# Antibody substitutions against a bacterial PC4 domain protein

The target was the transcriptional coactivator p15 (PC4) C-terminal domain-containing protein from Bacillota: MEFEIYKHIAAISKPNNGWTKELNYISWDSREPVYDLRTWNEDHTKMGKGVTITAGEMVRLKEVLEGMRVL

The starting antibody Fv, with heavy (HC) and light (LC) chains each numbered sequentially: VH: EVQLVESGGGLVKPGGSLRLSCAASGFKFKHLEMHWVRQAPGKGLEWVSSISQNGSATYYADSVKGRFTISRDNSGNSLFLQMNSLRVEDTAVYYCARVLLRYSKEGGGKEHFNWGQGTLVTVSS VL: QSVLTQTPSASGTPGQRVTISCSGSRSNIEFSLVYWFQQFPGAAPQLLIYRAKNRQSGVPARFSGSKSDTSASLAISGLRSEDEAHYYCAAADGIENRYVFGGGTKVTVL

Backbone model:
């Protein structure tokens, strides 16, 4: 497995046992870049569970988040 | 091999204009946000501007807003900085920069925070 | 004025440990990436530490980084005369979509 993080957008958590939840713009195995939300270890050699988010999905997600109250 | 080559610096009088260029090679330029960072003689590093991978978002330091314009040409693998209304305090070496974390099973993770050798802008009467 | 705050200088004798601090904010050091650069006179800065703790390829193990809350630190153990340089911290800012730099620390080897 190879990946390239083209942009680290933000960490959305503090480290928990060395793992941090991050939003990144990433290419998996040389595929076209996608947004990705998942946990990572400190040196980004291991990854946890997460989801890929297409550009269209991110636009819609941004619209939803702008209108929501955090419950 | 990754290369970033800045050009377009020179001597200019206050109020003048210069256009900086950065030629990029050895990586997928169109996928990466690009940055300009400067360093005045004897001083520290200062972030100047950033541009998103497709050029749709641009960001500027307060010290240059309204005077500098960042742009890119993805087909030509080039980054630009148009500098207008130059001031003596804009005198600096200007660096073109990119950031990429790459992981492969064989080589592990490597952070590539690369910039070129810079181009000198001198603003003086 | 730099956005990140570093002490302007630090010194030690060969073999000593020198620690450089860098103070920032929630949006940069605490919740985003931290970098350290080494710069020798007449040269462009070179990446030393990325993501607060990770050494770049070719950087000796005597360089180490850490962060806690809004502060980051670079430590040089076993100080050598070749470590005399300027050291800059930098951080991404995930809220303002920019990079921010410290003012630099000149390390002198006595």
């Amino acid at each position: 497995m190879e990946f390239e993080i083209y942009k680290h957008i933000a960490a959305i958590s503090k480290p928990n046992n060395g793992w941090t939840k991050e939003l990144n713009y990433i290419s998996w195995d040389s595929r076209e870049p996608v947004y990705d939300l998942r946990t990572w270890n400190e040196d980004h050699t291991k990854m946890g569970k997460g989801v890929t988010i297409t550009a269209g999905e991110m636009v819609r997600l941004k619209e939803v988040l702008e209108g929501m109250r955090v419950l | 091999e990754v290369q970033l080559v800045e050009s377009g610096g020179g001597l200019v009088k206050p109020g003048g204009s210069l256009r900086l260029s950065c030629a990029a090679s050895g990586f997928k330029f169109k996928h990466l946000e690009m940055h300009w960072v400067r360093q005045a003689p004897g001083k520290g590093l200062e972030w100047v501007s950033s541009i998103s991978q497709n050029g749709s978002a641009t960001y500027y330091a307060d010290s240059v807003k309204g005077r500098f314009t960042i742009s890119r040409d993805n087909s030509g693998n080039s980054l630009f900085l148009q500098m207008n209304s130059l001031r003596v305090e804009d005198t600096a070496v200007y660096y073109c920069a990119r950031v990429l974390l790459r992981y492969s099973k064989e080589g592990g993770g490597k952070e590539h925070f690369n910039w070129g050798q810079g181009t000198l802008v001198t603003v003086s009467s | 004025q730099s956005v990140l705050t570093q002490t302007p200088s630090a010194s030690g004798t060969p073999g000593q440990r020198v620690t450089i601090s860098c103070s920032g904010s929630r949006s940069n050091i605490e919740f985003s990436l931290v970098y350290w650069f080494q710069q020798f006179p007449g040269a462009a800065p070179q990446l030393l530490i990325y993501r607060a703790k990770n050494r770049q390829s070719g950087v000796p193990a005597r360089f180490s980084g850490s962060k806690s809350d809004t502060s980051a630190s670079l430590a040089i153990s076993g100080l050598r005369s070749e470590d005399e340089a300027h050291y800059y911290c930098a951080a991404a800012d995930g809220i303002e979509n920019r990079y921010v730099f410290g003012g630099g620390t000149k390390v002198t080897v006595l």

Every structure and binding effect here came from computation, and none was measured.

## The HC loops and the target's first strand

Let's begin with HC S104N and LC R51S, which left predicted affinity about level. HC Asn104 rested against target Glu2, as the serine had. LC Ser51 gave up the arginine's salt bridge to target Glu22 and its hydrogen bond to target His44, so those bonds seemed dispensable in this setting. The starting design remained the parent sequence, the best so far, on which the next variant was built.

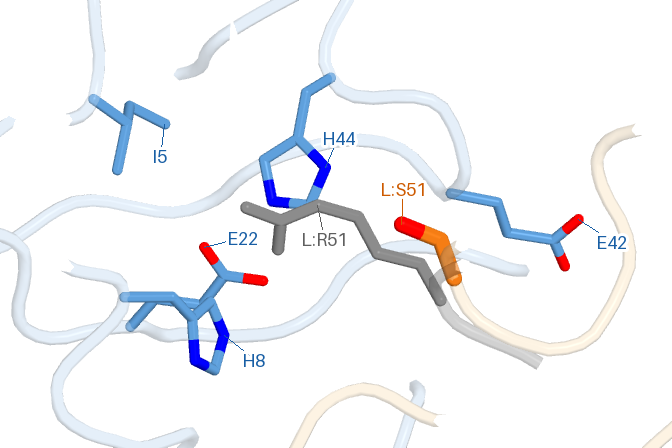
LC R51S near target Glu22, Glu42 and His44, with the old side chain gray, the new one orange and target residues blue. The close-ups each come from a single predicted structure, whose polar contacts are dashed; the discussion ignores those that don't recur across predictions.

Next came HC H31Y with HC L101E, and predicted affinity rose. HC Tyr31 kept the histidine's packing against target Tyr6 and Pro33, and its larger ring also reached target Glu32. HC Glu101 preserved the backbone hydrogen bond to target Ile5 but lost contact with target His44, which HC Tyr103 picked up. The ring's wider reach may have helped, though the two effects could not be separated. Both substitutions entered the parent sequence.

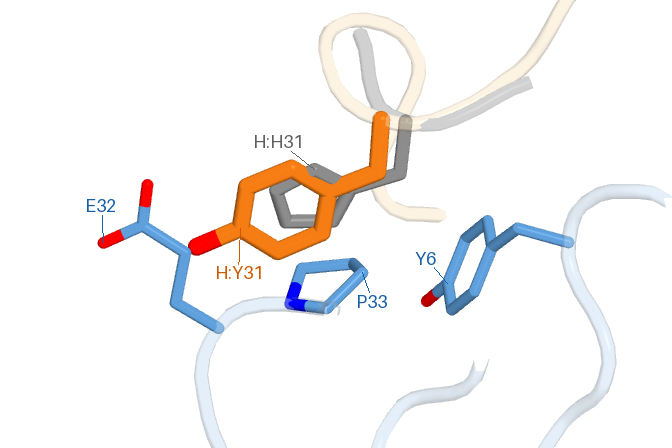
HC H31Y beside target Tyr6, Glu32 and Pro33.

A variant combining HC E101S, Y103K and S104K scored below that parent. HC Tyr103 had paired its backbone with target Phe3, and that role now passed to HC Lys104. Meanwhile, HC Lys103 took over the salt bridge to target Glu4 from HC Arg102. The loop had apparently slipped along the strand, sacrificing aromatic packing merely to exchange one ion pair for another.

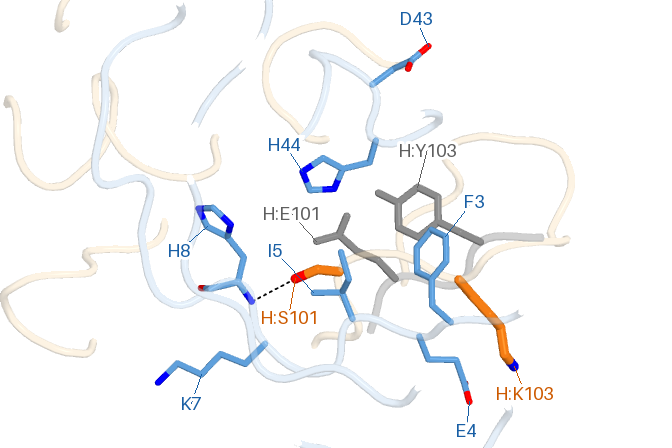
HC Y103K and E101S with target Phe3, Glu4, Ile5 and His8.

With HC L100F and LC E30V, predicted affinity hardly moved, and neither was kept. HC Phe100 added target Glu4 to the leucine's contact with target Tyr6. LC Val30 still touched target Lys14 but had no charge for a salt bridge. A gain may have offset a loss, or perhaps neither mattered much.

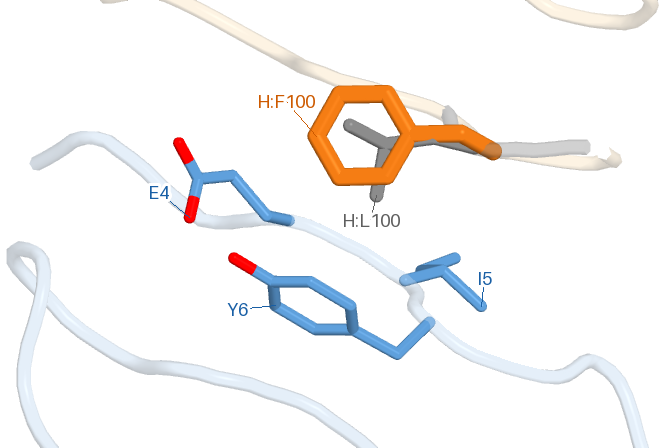
HC L100F alongside target Glu4, Ile5 and Tyr6.

## The LC loops and their HC neighbours

What about HC L100V together with LC F31G? Predicted affinity fell. HC Val100 still lay against target Tyr6, but LC Gly31 lost both the packing against target Ser13 and Lys14 and the backbone hydrogen bond to target Ala11. The salt bridges from LC Glu30 and LC Arg51 went too. Replacing a ring with flexible glycine probably loosened this whole edge.

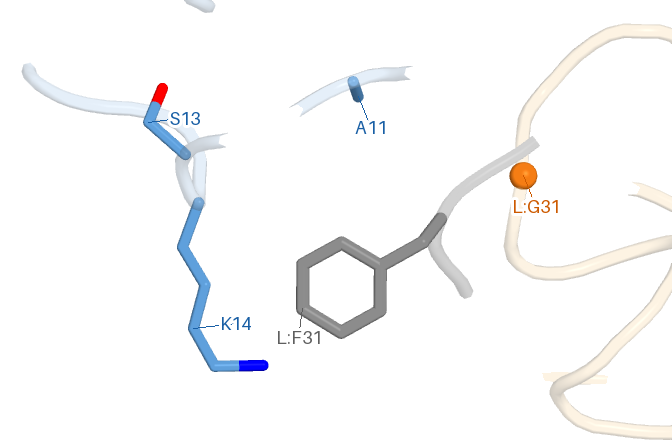
LC F31G near target Ala11, Ser13 and Lys14.

The pairing of HC R102I and LC K53V scored far below the parent sequence. HC Arg102 had formed a salt bridge with target Glu4, and LC Lys53 with target Glu42. HC Ile102 instead settled against target Phe3, Ile5 and His44, while LC Val53 found no lasting partner. The new hydrophobic packing seemed a poor exchange for positive charges facing acidic side chains.

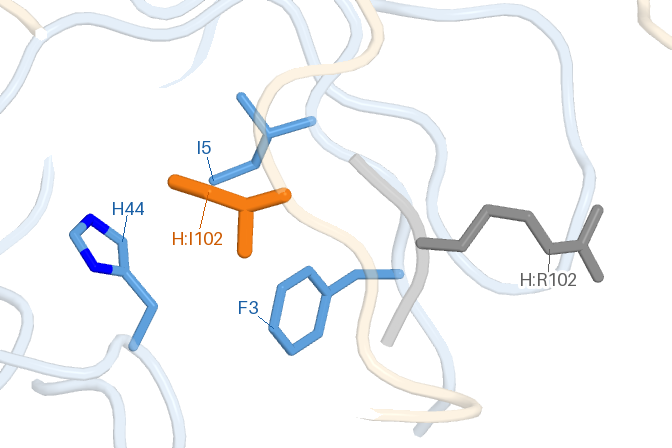
HC R102I near target Phe3, Ile5 and His44, with the old binder overlaid on the new pose.

LC N54F and G94S were then tried together, and the variant scored above its parent. Where the asparagine had only grazed target Glu42 and Asp43, LC Phe54 laid a broad ring against them. LC Ser94 reached target Ala10, and LC Asn97 gained a hydrogen bond to target Lys7. Either substitution could have helped by filling out a marginal contact, and both were carried forward.

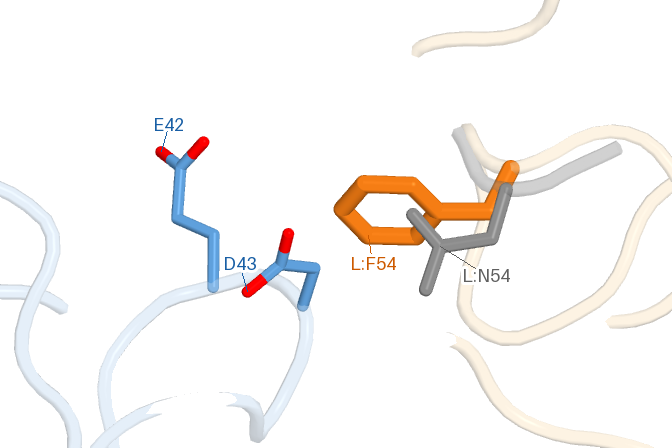
LC N54F beside target Glu42 and Asp43.

On adding HC Q53H, LC L33Y and LC A92D, predicted affinity rose. LC Leu33 had simply packed against target His8. Tyrosine kept that contact and added hydrogen bonds to target His8, Glu22 and His44, a plausible match for so polar a patch, although LC Arg51 lost its bonds to the latter two. HC His53 added packing to an existing hydrogen bond with target Tyr25, while LC Asp92 only brushed target His8. All three joined the parent sequence.

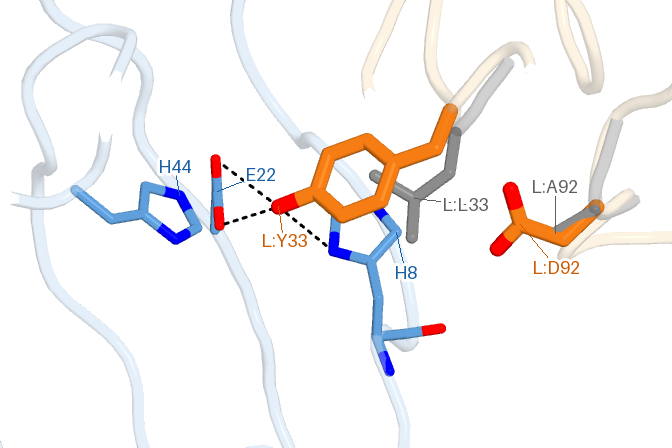
LC L33Y and A92D with target His8, Glu22 and His44.

## Around target Tyr6 and His44

HC Y31H, H53Q and E101L restored the original heavy chain, and predicted affinity fell sharply. In the parent, HC Glu101 had by now come to touch target Phe3 and hydrogen-bond to target His44, and leucine did neither. HC His31 lost target Glu32, whereas HC Gln53 kept the contacts with target Tyr25. That pointed toward HC positions 31 and 101, without separating them.

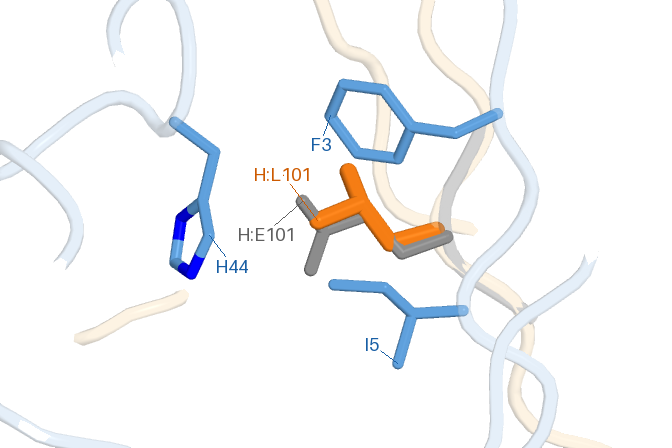
HC E101L among target Phe3, Ile5 and His44.

Another variant carried HC Y31Q, L100G and G108K, and it scored far below the parent. HC Gln31 did not reach target Glu32, HC Gly100 had no side chain to offer target Tyr6, and HC Lys108 made no stable contact. Target Glu4 also lost its salbridge partner, HC Arg102, and ended up near HC Glu111. Lost packing and charge repulsion may both have contributed.

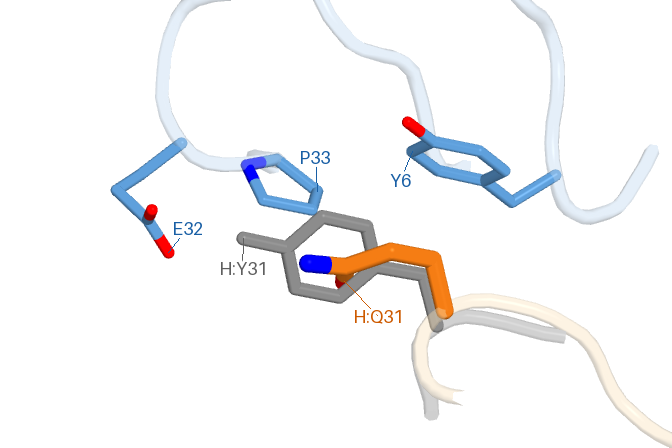
HC Y31Q with target Tyr6, Glu32 and Pro33.

HC Y31F with HC G108D brought a steep fall in predicted affinity. The contacts explained little here: HC Phe31 kept all the tyrosine's partners, HC Asp108 had no steady one, and LC Ser94 slipped off target Ala10. The missing hydroxyl might have mattered. So might replacing a flexible glycine, which had skimmed target Asp43, with another acid.

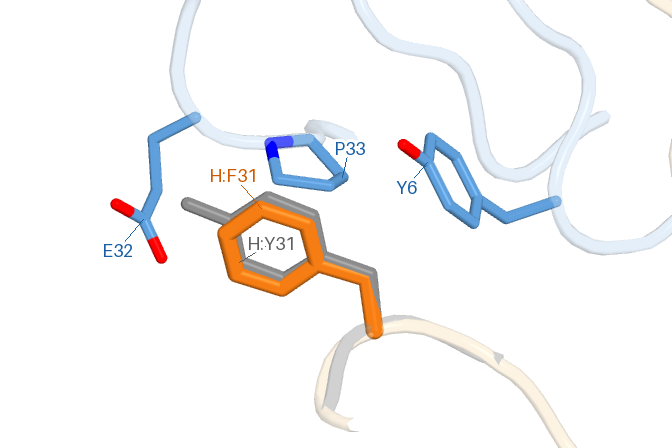
HC Y31F next to target Tyr6, Glu32 and Pro33.

When HC Y31H was combined with HC E101S, the variant scored far below the parent sequence. Histidine again fell short of target Glu32. Serine held the backbone bond to target Ile5 but lost target Phe3 and His44, suggesting that HC position 101 offered more than backbone pairing when it carried a longer, acidic side chain.

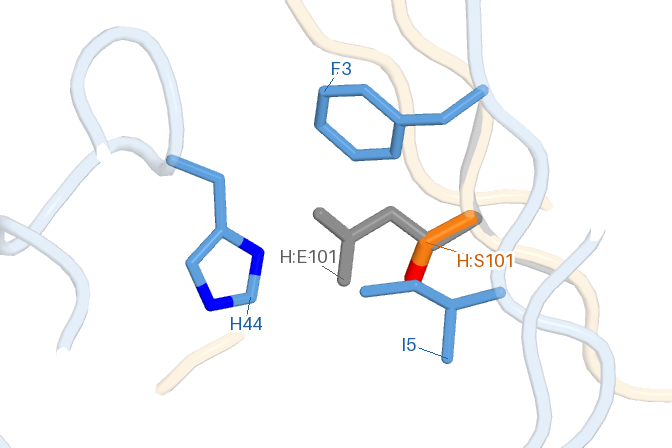
HC E101S near target Phe3, Ile5 and His44.

For HC Y31F plus HC E33P, predicted affinity fell. This time HC Phe31 lost contact with target Glu32. HC Pro33 still touched target Lys7 but could not replace the glutamate's salt bridge. Leaving that lysine without its counter-charge was one likely cost, and proline may also have constrained the backbone.

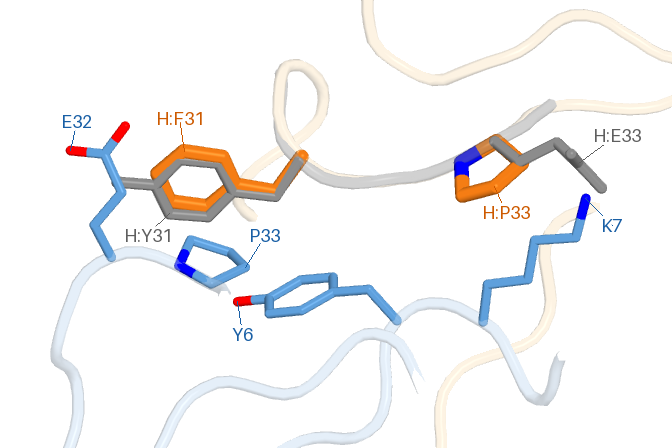
HC Y31F and E33P with target Tyr6, Lys7, Glu32 and Pro33.

Then came HC L32F, E101L and G109S, which together scored far below the parent. HC Phe32 met target Tyr6 as leucine had, while HC Leu101 touched target His44 without the glutamate's hydrogen bond. HC Ser109 still bonded to the backbone of target Asp43, but the glycine's backbone-to-backbone pairing was gone. New hydrogen bonds from HC Tyr31 and LC Arg51 evidently did not compensate.

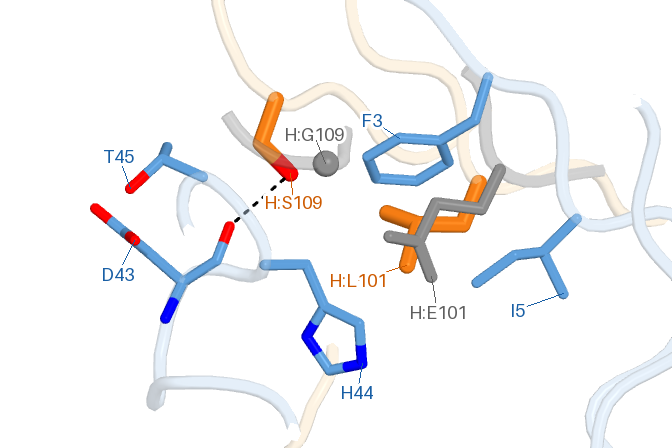
HC E101L and G109S near target Phe3, Ile5, Asp43 and His44.

## Target Lys14 and the histidine patch

With HC L32F, HC G108T and LC E30Y, predicted affinity fell a long way. LC Tyr30 lost the salt bridge to target Lys14 and scarcely reached it, HC Phe32 stayed on target Tyr6, and HC Thr108 had no consistent partner. The antibody also shifted on the target, moving HC Glu101 from target His44 toward target Lys7 and His8. Amid that rearrangement, no single substitution could be blamed.

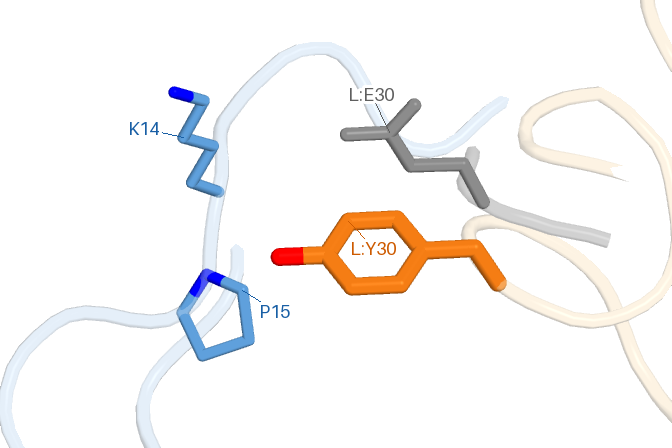
LC E30Y beside target Lys14 and Pro15.

The variant with LC Y33T and R51N scored far below its parent. LC Thr33 still touched target His8 but lost all the tyrosine's hydrogen bonds. LC Asn51 kept a bond to the backbone of target Glu42 while releasing target Asp43 and His44. HC Glu101 lost that histidine too, hinting that the two chains held it cooperatively.

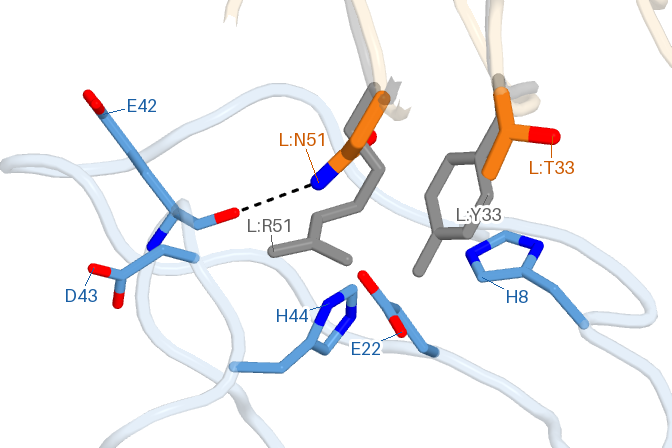
LC Y33T and R51N with target His8, Glu22, Glu42, Asp43 and His44.

HC Y31M, E101K and Y103W produced a large fall in predicted affinity. HC Met31 retained only target Tyr6, which HC Leu32 and HC Leu100 no longer touched. HC Lys101 reversed the charge and lost the hydrogen bond to target His44. HC Trp103 reached new partners, target Trp40 and Met47, but apparently could not repay those losses.

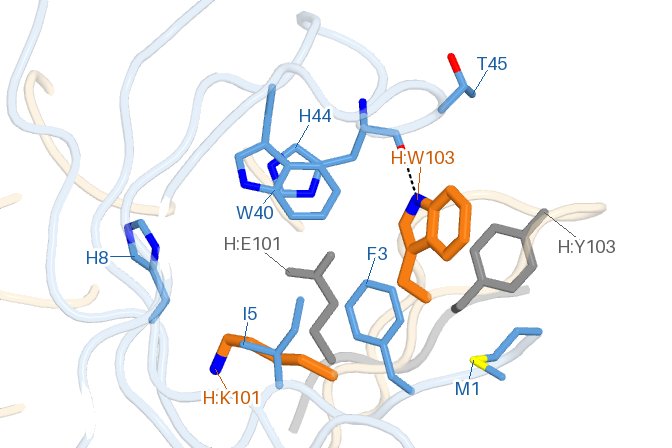
HC Y103W and E101K among target Phe3, Ile5, His8, Trp40 and His44.

## The whole interface

The best design carried HC H31Y, Q53H and L101E with LC L33Y, N54F, A92D and G94S. It scored far above the start, and its interface was predicted with confidence.

Its sequence was: VH: EVQLVESGGGLVKPGGSLRLSCAASGFKFKYLEMHWVRQAPGKGLEWVSSISHNGSATYYADSVKGRFTISRDNSGNSLFLQMNSLRVEDTAVYYCARVLERYSKEGGGKEHFNWGQGTLVTVSS VL: QSVLTQTPSASGTPGQRVTISCSGSRSNIEFSYVYWFQQFPGAAPQLLIYRAKFRQSGVPARFSGSKSDTSASLAISGLRSEDEAHYYCAADDSIENRYVFGGGTKVTVL

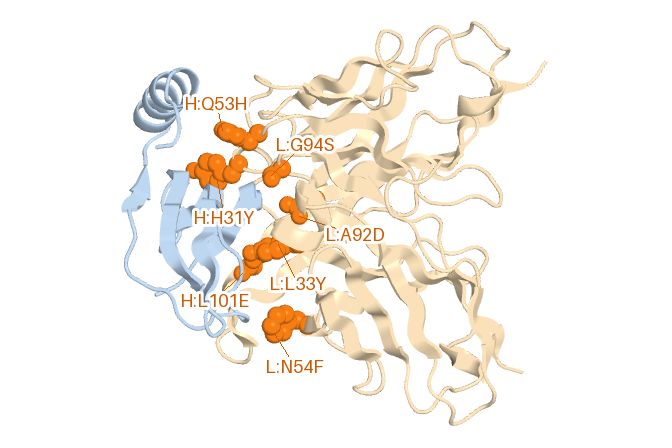
The final complex, with the target pale blue, the binder pale orange and side chains that differ from the start as orange spheres.

So what did this target want? Substitutions always came in groups, so each preference was an inference. The predictions favored backbone pairing of HC Glu101 and HC Tyr103 with target Ile5 and Phe3, and of LC Phe31 with target Ala11. Around target His44 they favored long hydrogen-bonding side chains, HC Glu101 and LC Tyr33. They also favored broad packing, with HC Tyr31 spanning target Tyr6, Glu32 and Pro33, and LC Phe54 covering target Glu42 and Asp43. Complementary charges completed the picture: HC Glu33 for target Lys7, HC Arg102 for target Glu4 and LC Lys53 for target Glu42.

The predictions disfavored variants that removed those charges, replaced HC Tyr31, HC Glu101 or LC Tyr33, cut HC Leu100 or LC Phe31 down to glycine, or added side chains at HC Gly108 or HC Gly109.